# A nanobody against a HigA family antidote protein

The starting design was a nanobody of 118 residues, and its target was a bacterial addiction module antidote protein of the HigA family.

Target sequence: MHIPANRPPTHPGKILKEEFLILMGITQQELANQLKMSYQRISEIVNEKRGISESTALRLAKFFDTSVEFWFNLQRACNLYYAQKKNLKY

Starting nanobody: EVQLVESGGGLVQPGGSLRLSCAASDYIEGFVWVGWYRQAPGKGREFVAAITKKGRIRYADSVKGRFTISRDNSKNTVYLQMNSLRAEDTAVYYCAALRVGDGALRYWGQGTQVTVSS

Structure prediction before any mutation:
Amino acid sequence: MHIPANRPPTHPGKILKEEFLILMGITQQELANQLKMSYQRISEIVNEKRGISESTALRLAKFFDTSVEFWFNLQRACNLYYAQKKNLKY
Amino acid sequence: EVQLVESGGGLVQPGGSLRLSCAASDYIEGFVWVGWYRQAPGKGREFVAAITKKGRIRYADSVKGRFTISRDNSKNTVYLQMNSLRAEDTAVYYCAALRVGDGALRYWGQGTQVTVSS
């Protein structure tokens, strides 16, 4: 997994919106209904205001027939980028 | 290299039918979705129909009830059966597909012309 040094990685919500929802003609409301999640939570994810939790990643993988790791790795890249920017110690 | 090749376009009268094919150079089951898009002169590319890996199907409202998407995995081909064609269906039709692994890779075909005219 590669983390760009000077710009954030692509948020999983942008991938969900641009590579799945728009291209498959799926509305955010329809996705919310199918995943049994609130519209607000889906909207926050696709607008990059909320990350993808383990539960959400499992639901997306099942619905779109992807691996769970596809969604986890996208979210992990974002998490690592922002943790490094906050000078997080361990 | 994955290639998508559309075929089956042509000239047809209003009310007529055409069947488009999108042949993949690799296993069609390896794509999360395969879809059809169209672009009329002077307009943007619009969604027409898509089929997912597990066979779930979506249509644009403008084609619902007239077009049918299907998949034949043994031929690595996705089809678009277009019935009750209208002048406004005139466009270049493109096949596209998404593959995921470490990242997301989207593939496009070259397009096939559909012309609906009397």

Numbering runs sequentially along each chain, with no antibody scheme. All structures and binding changes here were computed by a predictive model, and none was measured.

The nanobody sat across helices and loops of the target. Its W33, Y37, F47, L98 and R106 covered the target's stretch from E19 to G25, and its R58 reached G25, I26 and E30. Its V32, K53, K54, R56 and V100 met a second target stretch, comprising F63, D65, T66 and F70. Each round edited the best nanobody so far, which we will call the parent.

## The target's stretch from E19 to E30

We began with W33R in CDR1. Taken alone, this variant was predicted to bind far less tightly than the parent. The tryptophan had lain against the target's L23 and M24 and hydrogen-bonded to the backbone of E19. With arginine, the model could not place the nanobody reliably. Presumably a flexible, charged chain could not replace a broad ring on that greasy surface.

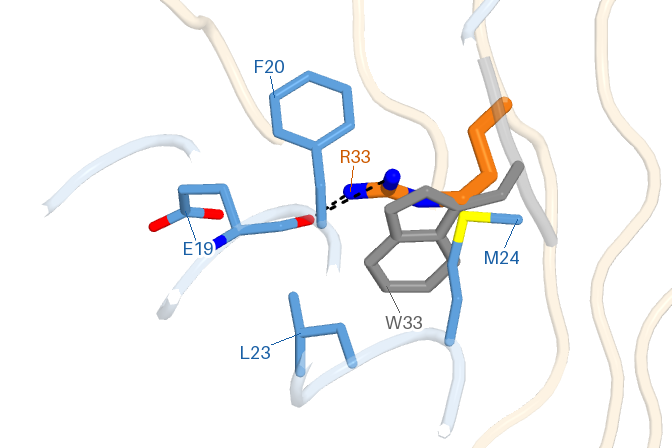
W33R near the target's E19, F20, L23 and M24, with the old side chain gray, the new one orange and target residues blue. Throughout, dashed lines are the polar contacts of just the one model drawn; the description keeps to bonds found in a majority of the models.

Next came R58Q in CDR2: likely a better binder than the parent. Glutamine kept the hydrogen bond to the target's G25 backbone and the contact with I26, settled against G25, and replaced the salt bridge to E30 with a hydrogen bond. The binder's R56 lost its bond to the target's F63 backbone. The shorter amide may have fitted this loop more snugly, and R58Q was carried forward.

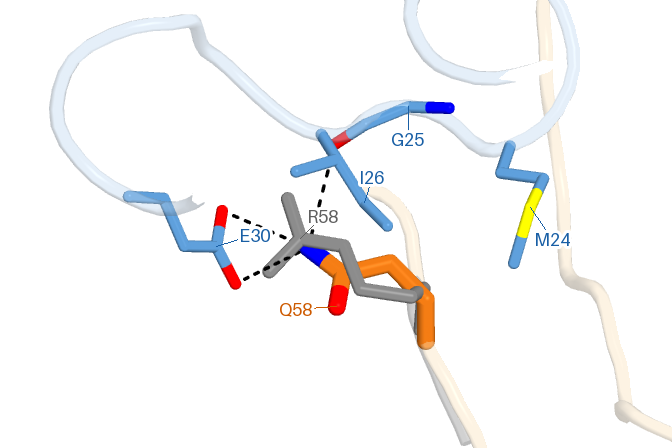
R58Q with the target's M24, G25, I26 and E30.

## Around the target's acidic E19 and D65

With K53V+R106P installed, the nanobody was expected to be an inferior binder. Valine in CDR2 only grazed the target's D65, where lysine had rested. Proline in CDR3 still touched the target's E19 but gave up arginine's salt bridge to it and the contact with L23. Removing positive charge near acidic residues may have outweighed new hydrogen bonds from the binder's T52 and R56, though neither edit could be blamed separately.

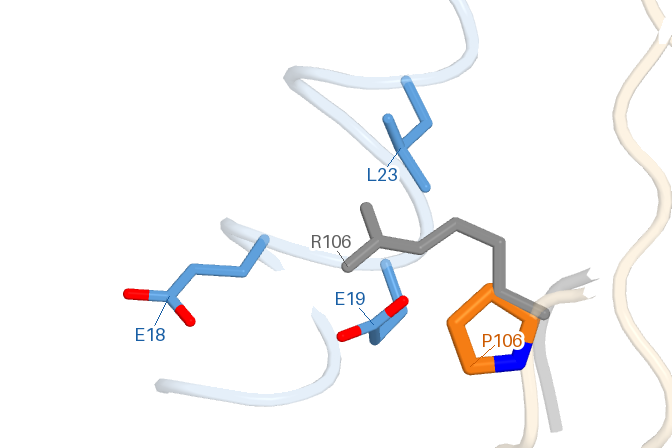
R106P with the target's E18, E19 and L23.

The K53R variant probably bound the target better. Where lysine had simply leaned on the target's D65, arginine made a salt bridge to its side chain and a hydrogen bond to its backbone, as a broad guanidinium group can. The binder's K54 lost its own bridge to D65 and V32 eased off the target's T66, while the binder's A104 gained contact with the target's F70. K53R joined the parent.

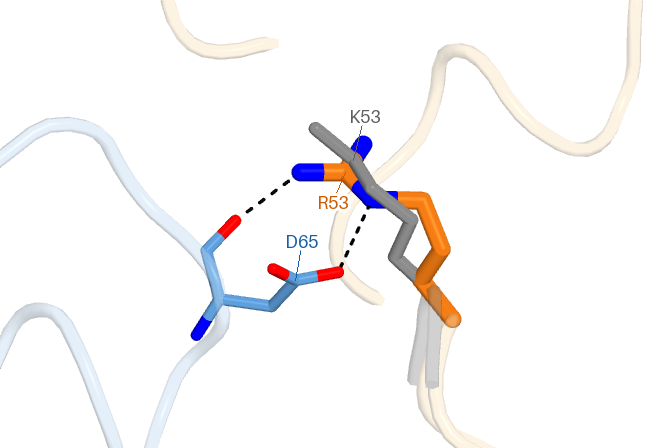
K53R with the target's D65.

The modeled complex suggested that L98F, in CDR3, greatly loosened binding. Phenylalanine met the target's E19 and F20 just as leucine had, so those contacts did not explain the drop. Among other shifts, the binder's A104 left the target's F70, hinting that the larger ring displaced the loop.

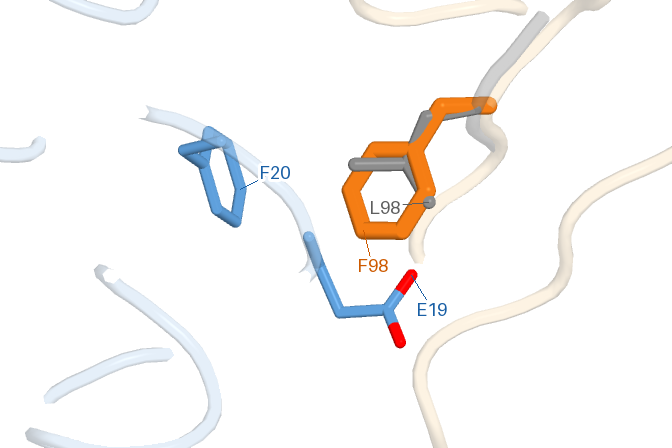
L98F with the target's E19 and F20.

For R53N, the call was that predicted binding fell sharply. Asparagine hardly reached the target's D65, and both the salt bridge and the backbone hydrogen bond disappeared. It apparently lacked the length and charge that suited this spot.

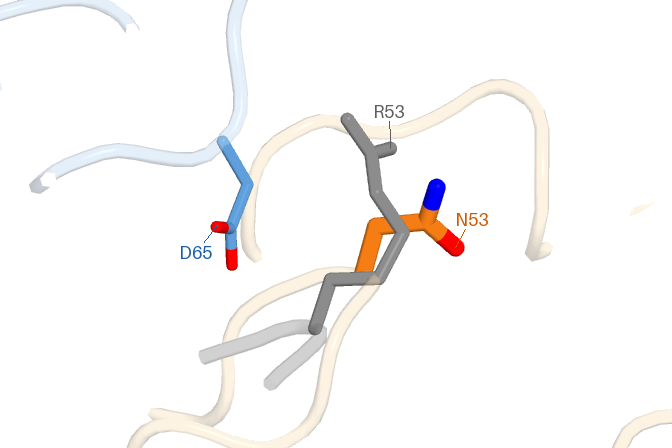
R53N with the target's D65.

## The target's F20, F70 and their neighbors

Taken as a pair, D102K+A104G in CDR3 was predicted to bind far less tightly than the parent. Aspartate had only brushed the target's F70, and lysine found no lasting partner. Glycine lost most of alanine's contact with that ring. This round alone could not separate the charge reversal from the missing methyl group.

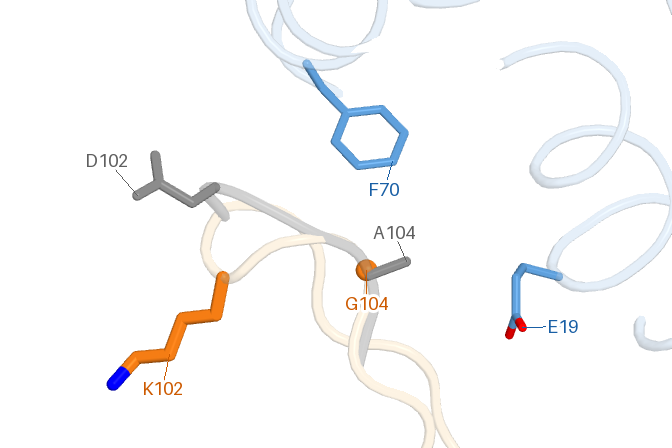
D102K+A104G with the target's E19 and F70.

Then came V32A+K54R: likely a much poorer binder than the parent. In CDR1, alanine kept faint contact with the target's F20 and F64 but no longer reached D65 or T66. In CDR2, arginine gained a salt bridge to the target's D65 and lost lysine's hydrogen bond to the K62 backbone. Either edit could have done the damage, and an added salt bridge was no guarantee of improvement.

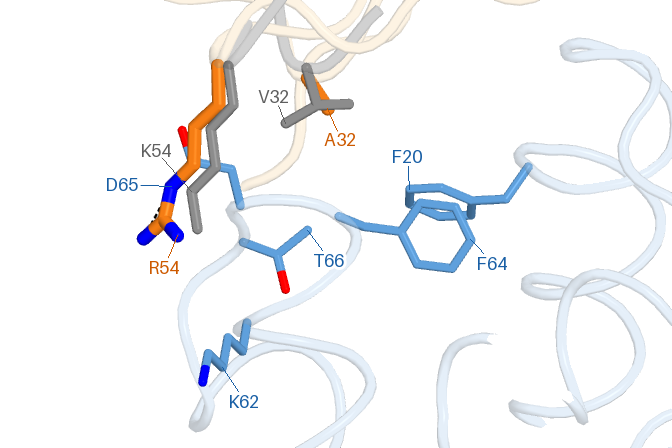
V32A+K54R with the target's F20, K62, F64, D65 and T66.

With G101R+A104L installed in CDR3, the nanobody was expected to be inferior. Glycine had skimmed the target's F70, whereas arginine made no consistent contact. Leucine kept alanine's contact with F70 and added the target's I15 and E19. The wider contact did not account for the decline; crowding or the loss of a flexible glycine might have.

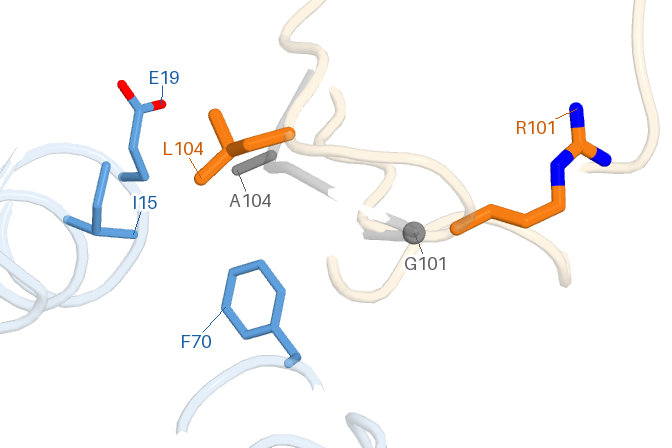
G101R+A104L with the target's I15, E19 and F70.

The T52S+V100L variant probably bound about as well as the parent. Serine in CDR2, like threonine, scarcely met the target's M24. Leucine in CDR3 kept the target's T66 and F70 and added F20, while the binder's A104 shifted from F70 to the target's E19. These conservative edits seemed to redistribute contact without improving it, and they were not kept.

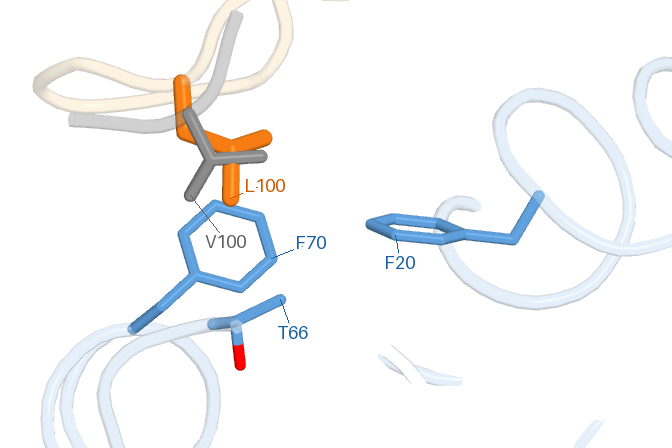
V100L with the target's F20, T66 and F70.

The modeling suggested that L98P greatly loosened binding. Leucine had rested against the target's E19 and F20, but with proline no trustworthy arrangement of the complex emerged. Proline offers less hydrophobic reach and restricts the backbone, which may have distorted the base of CDR3.

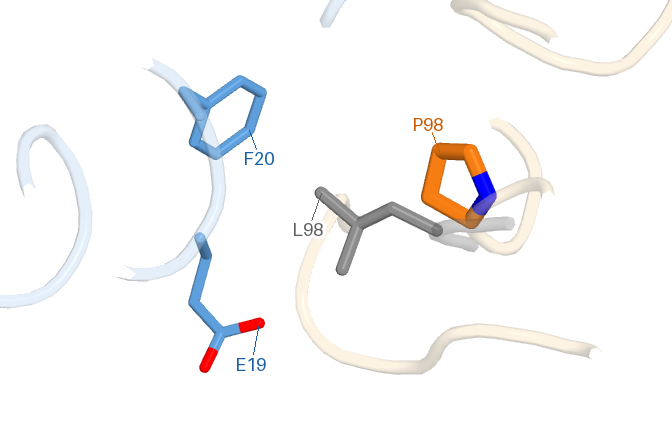
L98P with the target's E19 and F20.

For A104G by itself, the call was a steep fall in predicted binding. Contact with the target's F70 again dwindled, so this edit was damaging even without D102K. Alanine's methyl group may have both filled a small space and steadied the loop.

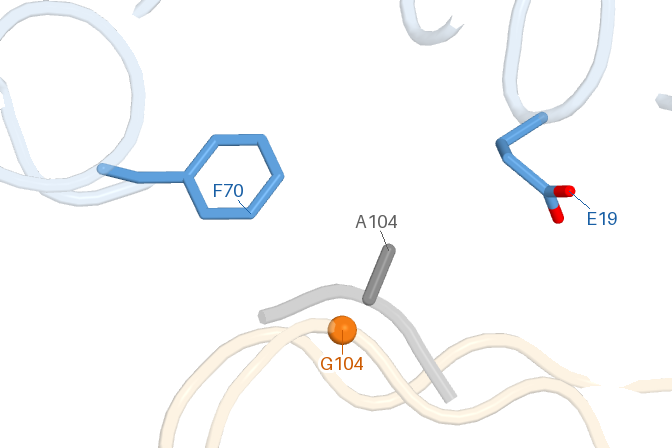
A104G with the target's E19 and F70.

Taken together, the CDR3 edits D102N+G103M were predicted to bind more tightly than the parent. Both positions remained at the fringe of the target's F70, and the contact gained lay elsewhere, between the binder's R56 and the target's I26. The local contacts did not explain the improvement, and neither edit could claim it alone. Both were carried forward.

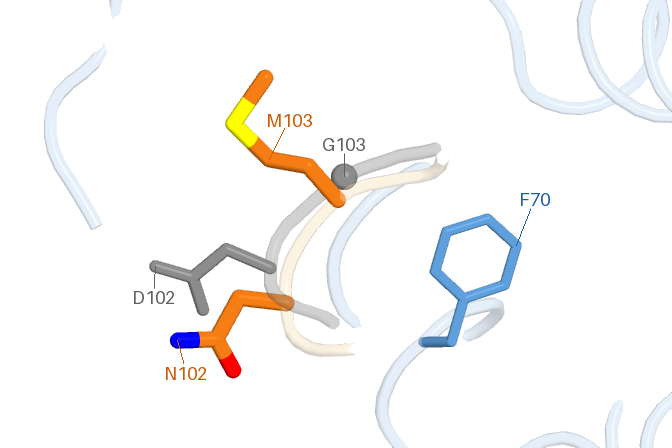
D102N+G103M with the target's F70.

Next was A104M: likely a poorer binder than the new parent. Like leucine earlier, methionine extended beyond the target's F70 to I15 and E19. Meanwhile the binder's L98 lost contact with the target's E19, and its R106 with L23. The bulk seemed to disturb its neighbors, at a cost that a new salt bridge from the binder's R56 to the target's E30 did not repay.

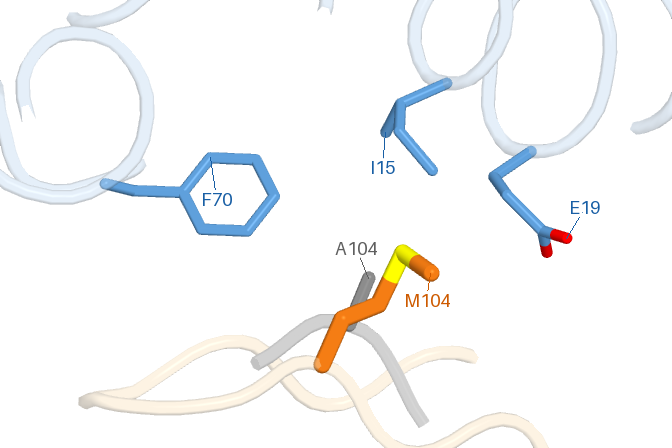
A104M with the target's I15, E19 and F70.

## Across the binder's CDR loops

With R53S installed, the nanobody was expected to be an inferior binder. Serine hydrogen-bonded to the target's D65 but gave up arginine's salt bridge, backbone bond and close packing there. A small polar group appeared to do only part of the job.

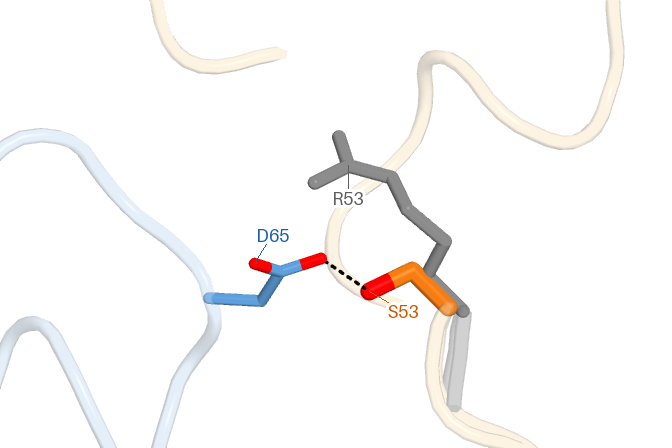
R53S with the target's D65.

The G30N variant probably bound about equally well. Neither residue at this CDR1 position held a lasting contact with the target, which may be why the edit mattered so little, although the binder's R53 lost its packing against the target's D65. The parent stayed as it was.

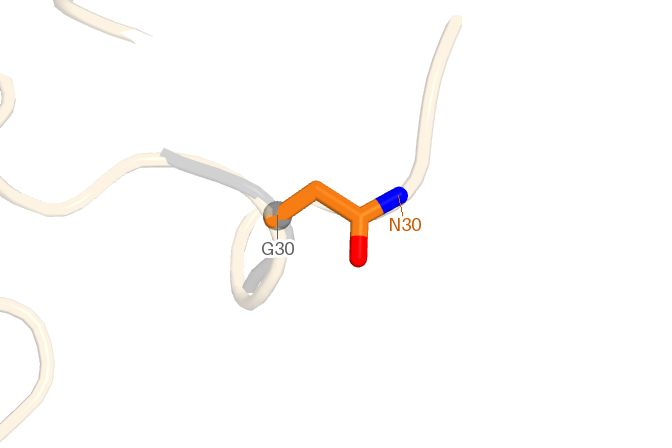
G30N, with no target residue close enough to be drawn.

The modeling suggested that L98Y+R106Y greatly loosened binding. In the parent, leucine had touched the target's E19 and F20, while arginine had formed a salt bridge with E19 and lain against L23. With the tyrosines, the model found no dependable docking. The result echoed the earlier aromatic edit at position 98, though losing the charge at 106 may also have contributed.

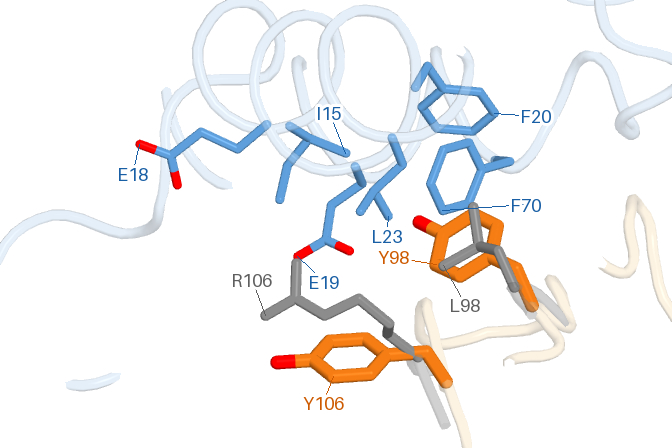
L98Y+R106Y with the target's I15, E18, E19, F20, L23 and F70.

## The whole interface

The best design carried K53R+R58Q+D102N+G103M. It was predicted to bind far better than the starting nanobody, and its interface was modeled with confidence.

Final nanobody: EVQLVESGGGLVQPGGSLRLSCAASDYIEGFVWVGWYRQAPGKGREFVAAITRKGRIQYADSVKGRFTISRDNSKNTVYLQMNSLRAEDTAVYYCAALRVGNMALRYWGQGTQVTVSS

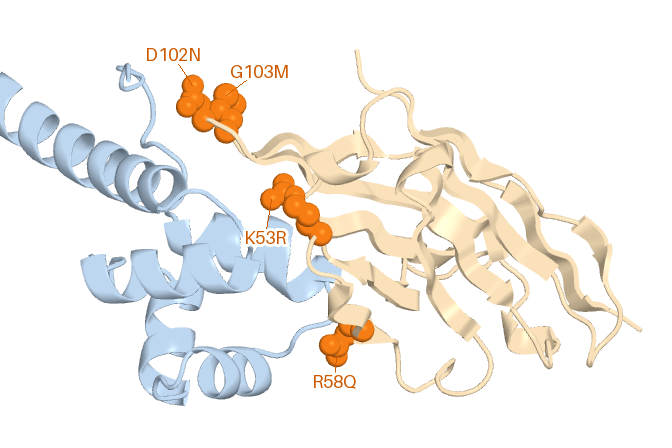
The whole final complex, with the target pale blue, the binder pale orange and side chains that differ from the start as orange spheres.

So what did this target want? Over its hydrophobic L23 and M24, the predictions favored keeping the binder's W33, accompanied by the framework aromatics Y37, F47 and W108, which were never varied. At the target's D65 they favored a long, positive arginine at binder position 53, engaging both side chain and backbone. Beside the target's G25 they preferred glutamine to arginine at binder position 58.

In CDR3, the predictions favored a close match in size: leucine at 98 against the target's E19 and F20, and alanine at 104 near F70. The binder's N102 and M103 helped as a pair, and position 100 accepted valine or, alongside T52S, leucine. Keeping the binder's R106 opposite the target's E19 looked prudent, though it was only replaced in paired edits.

The binder changes that the predictions disfavored were arginine at 33, short neutral residues at 53, an aromatic ring or proline at 98, glycine or a bulky side chain at 104, and the pair V32A+K54R. Touching more of the target did not by itself improve predicted binding.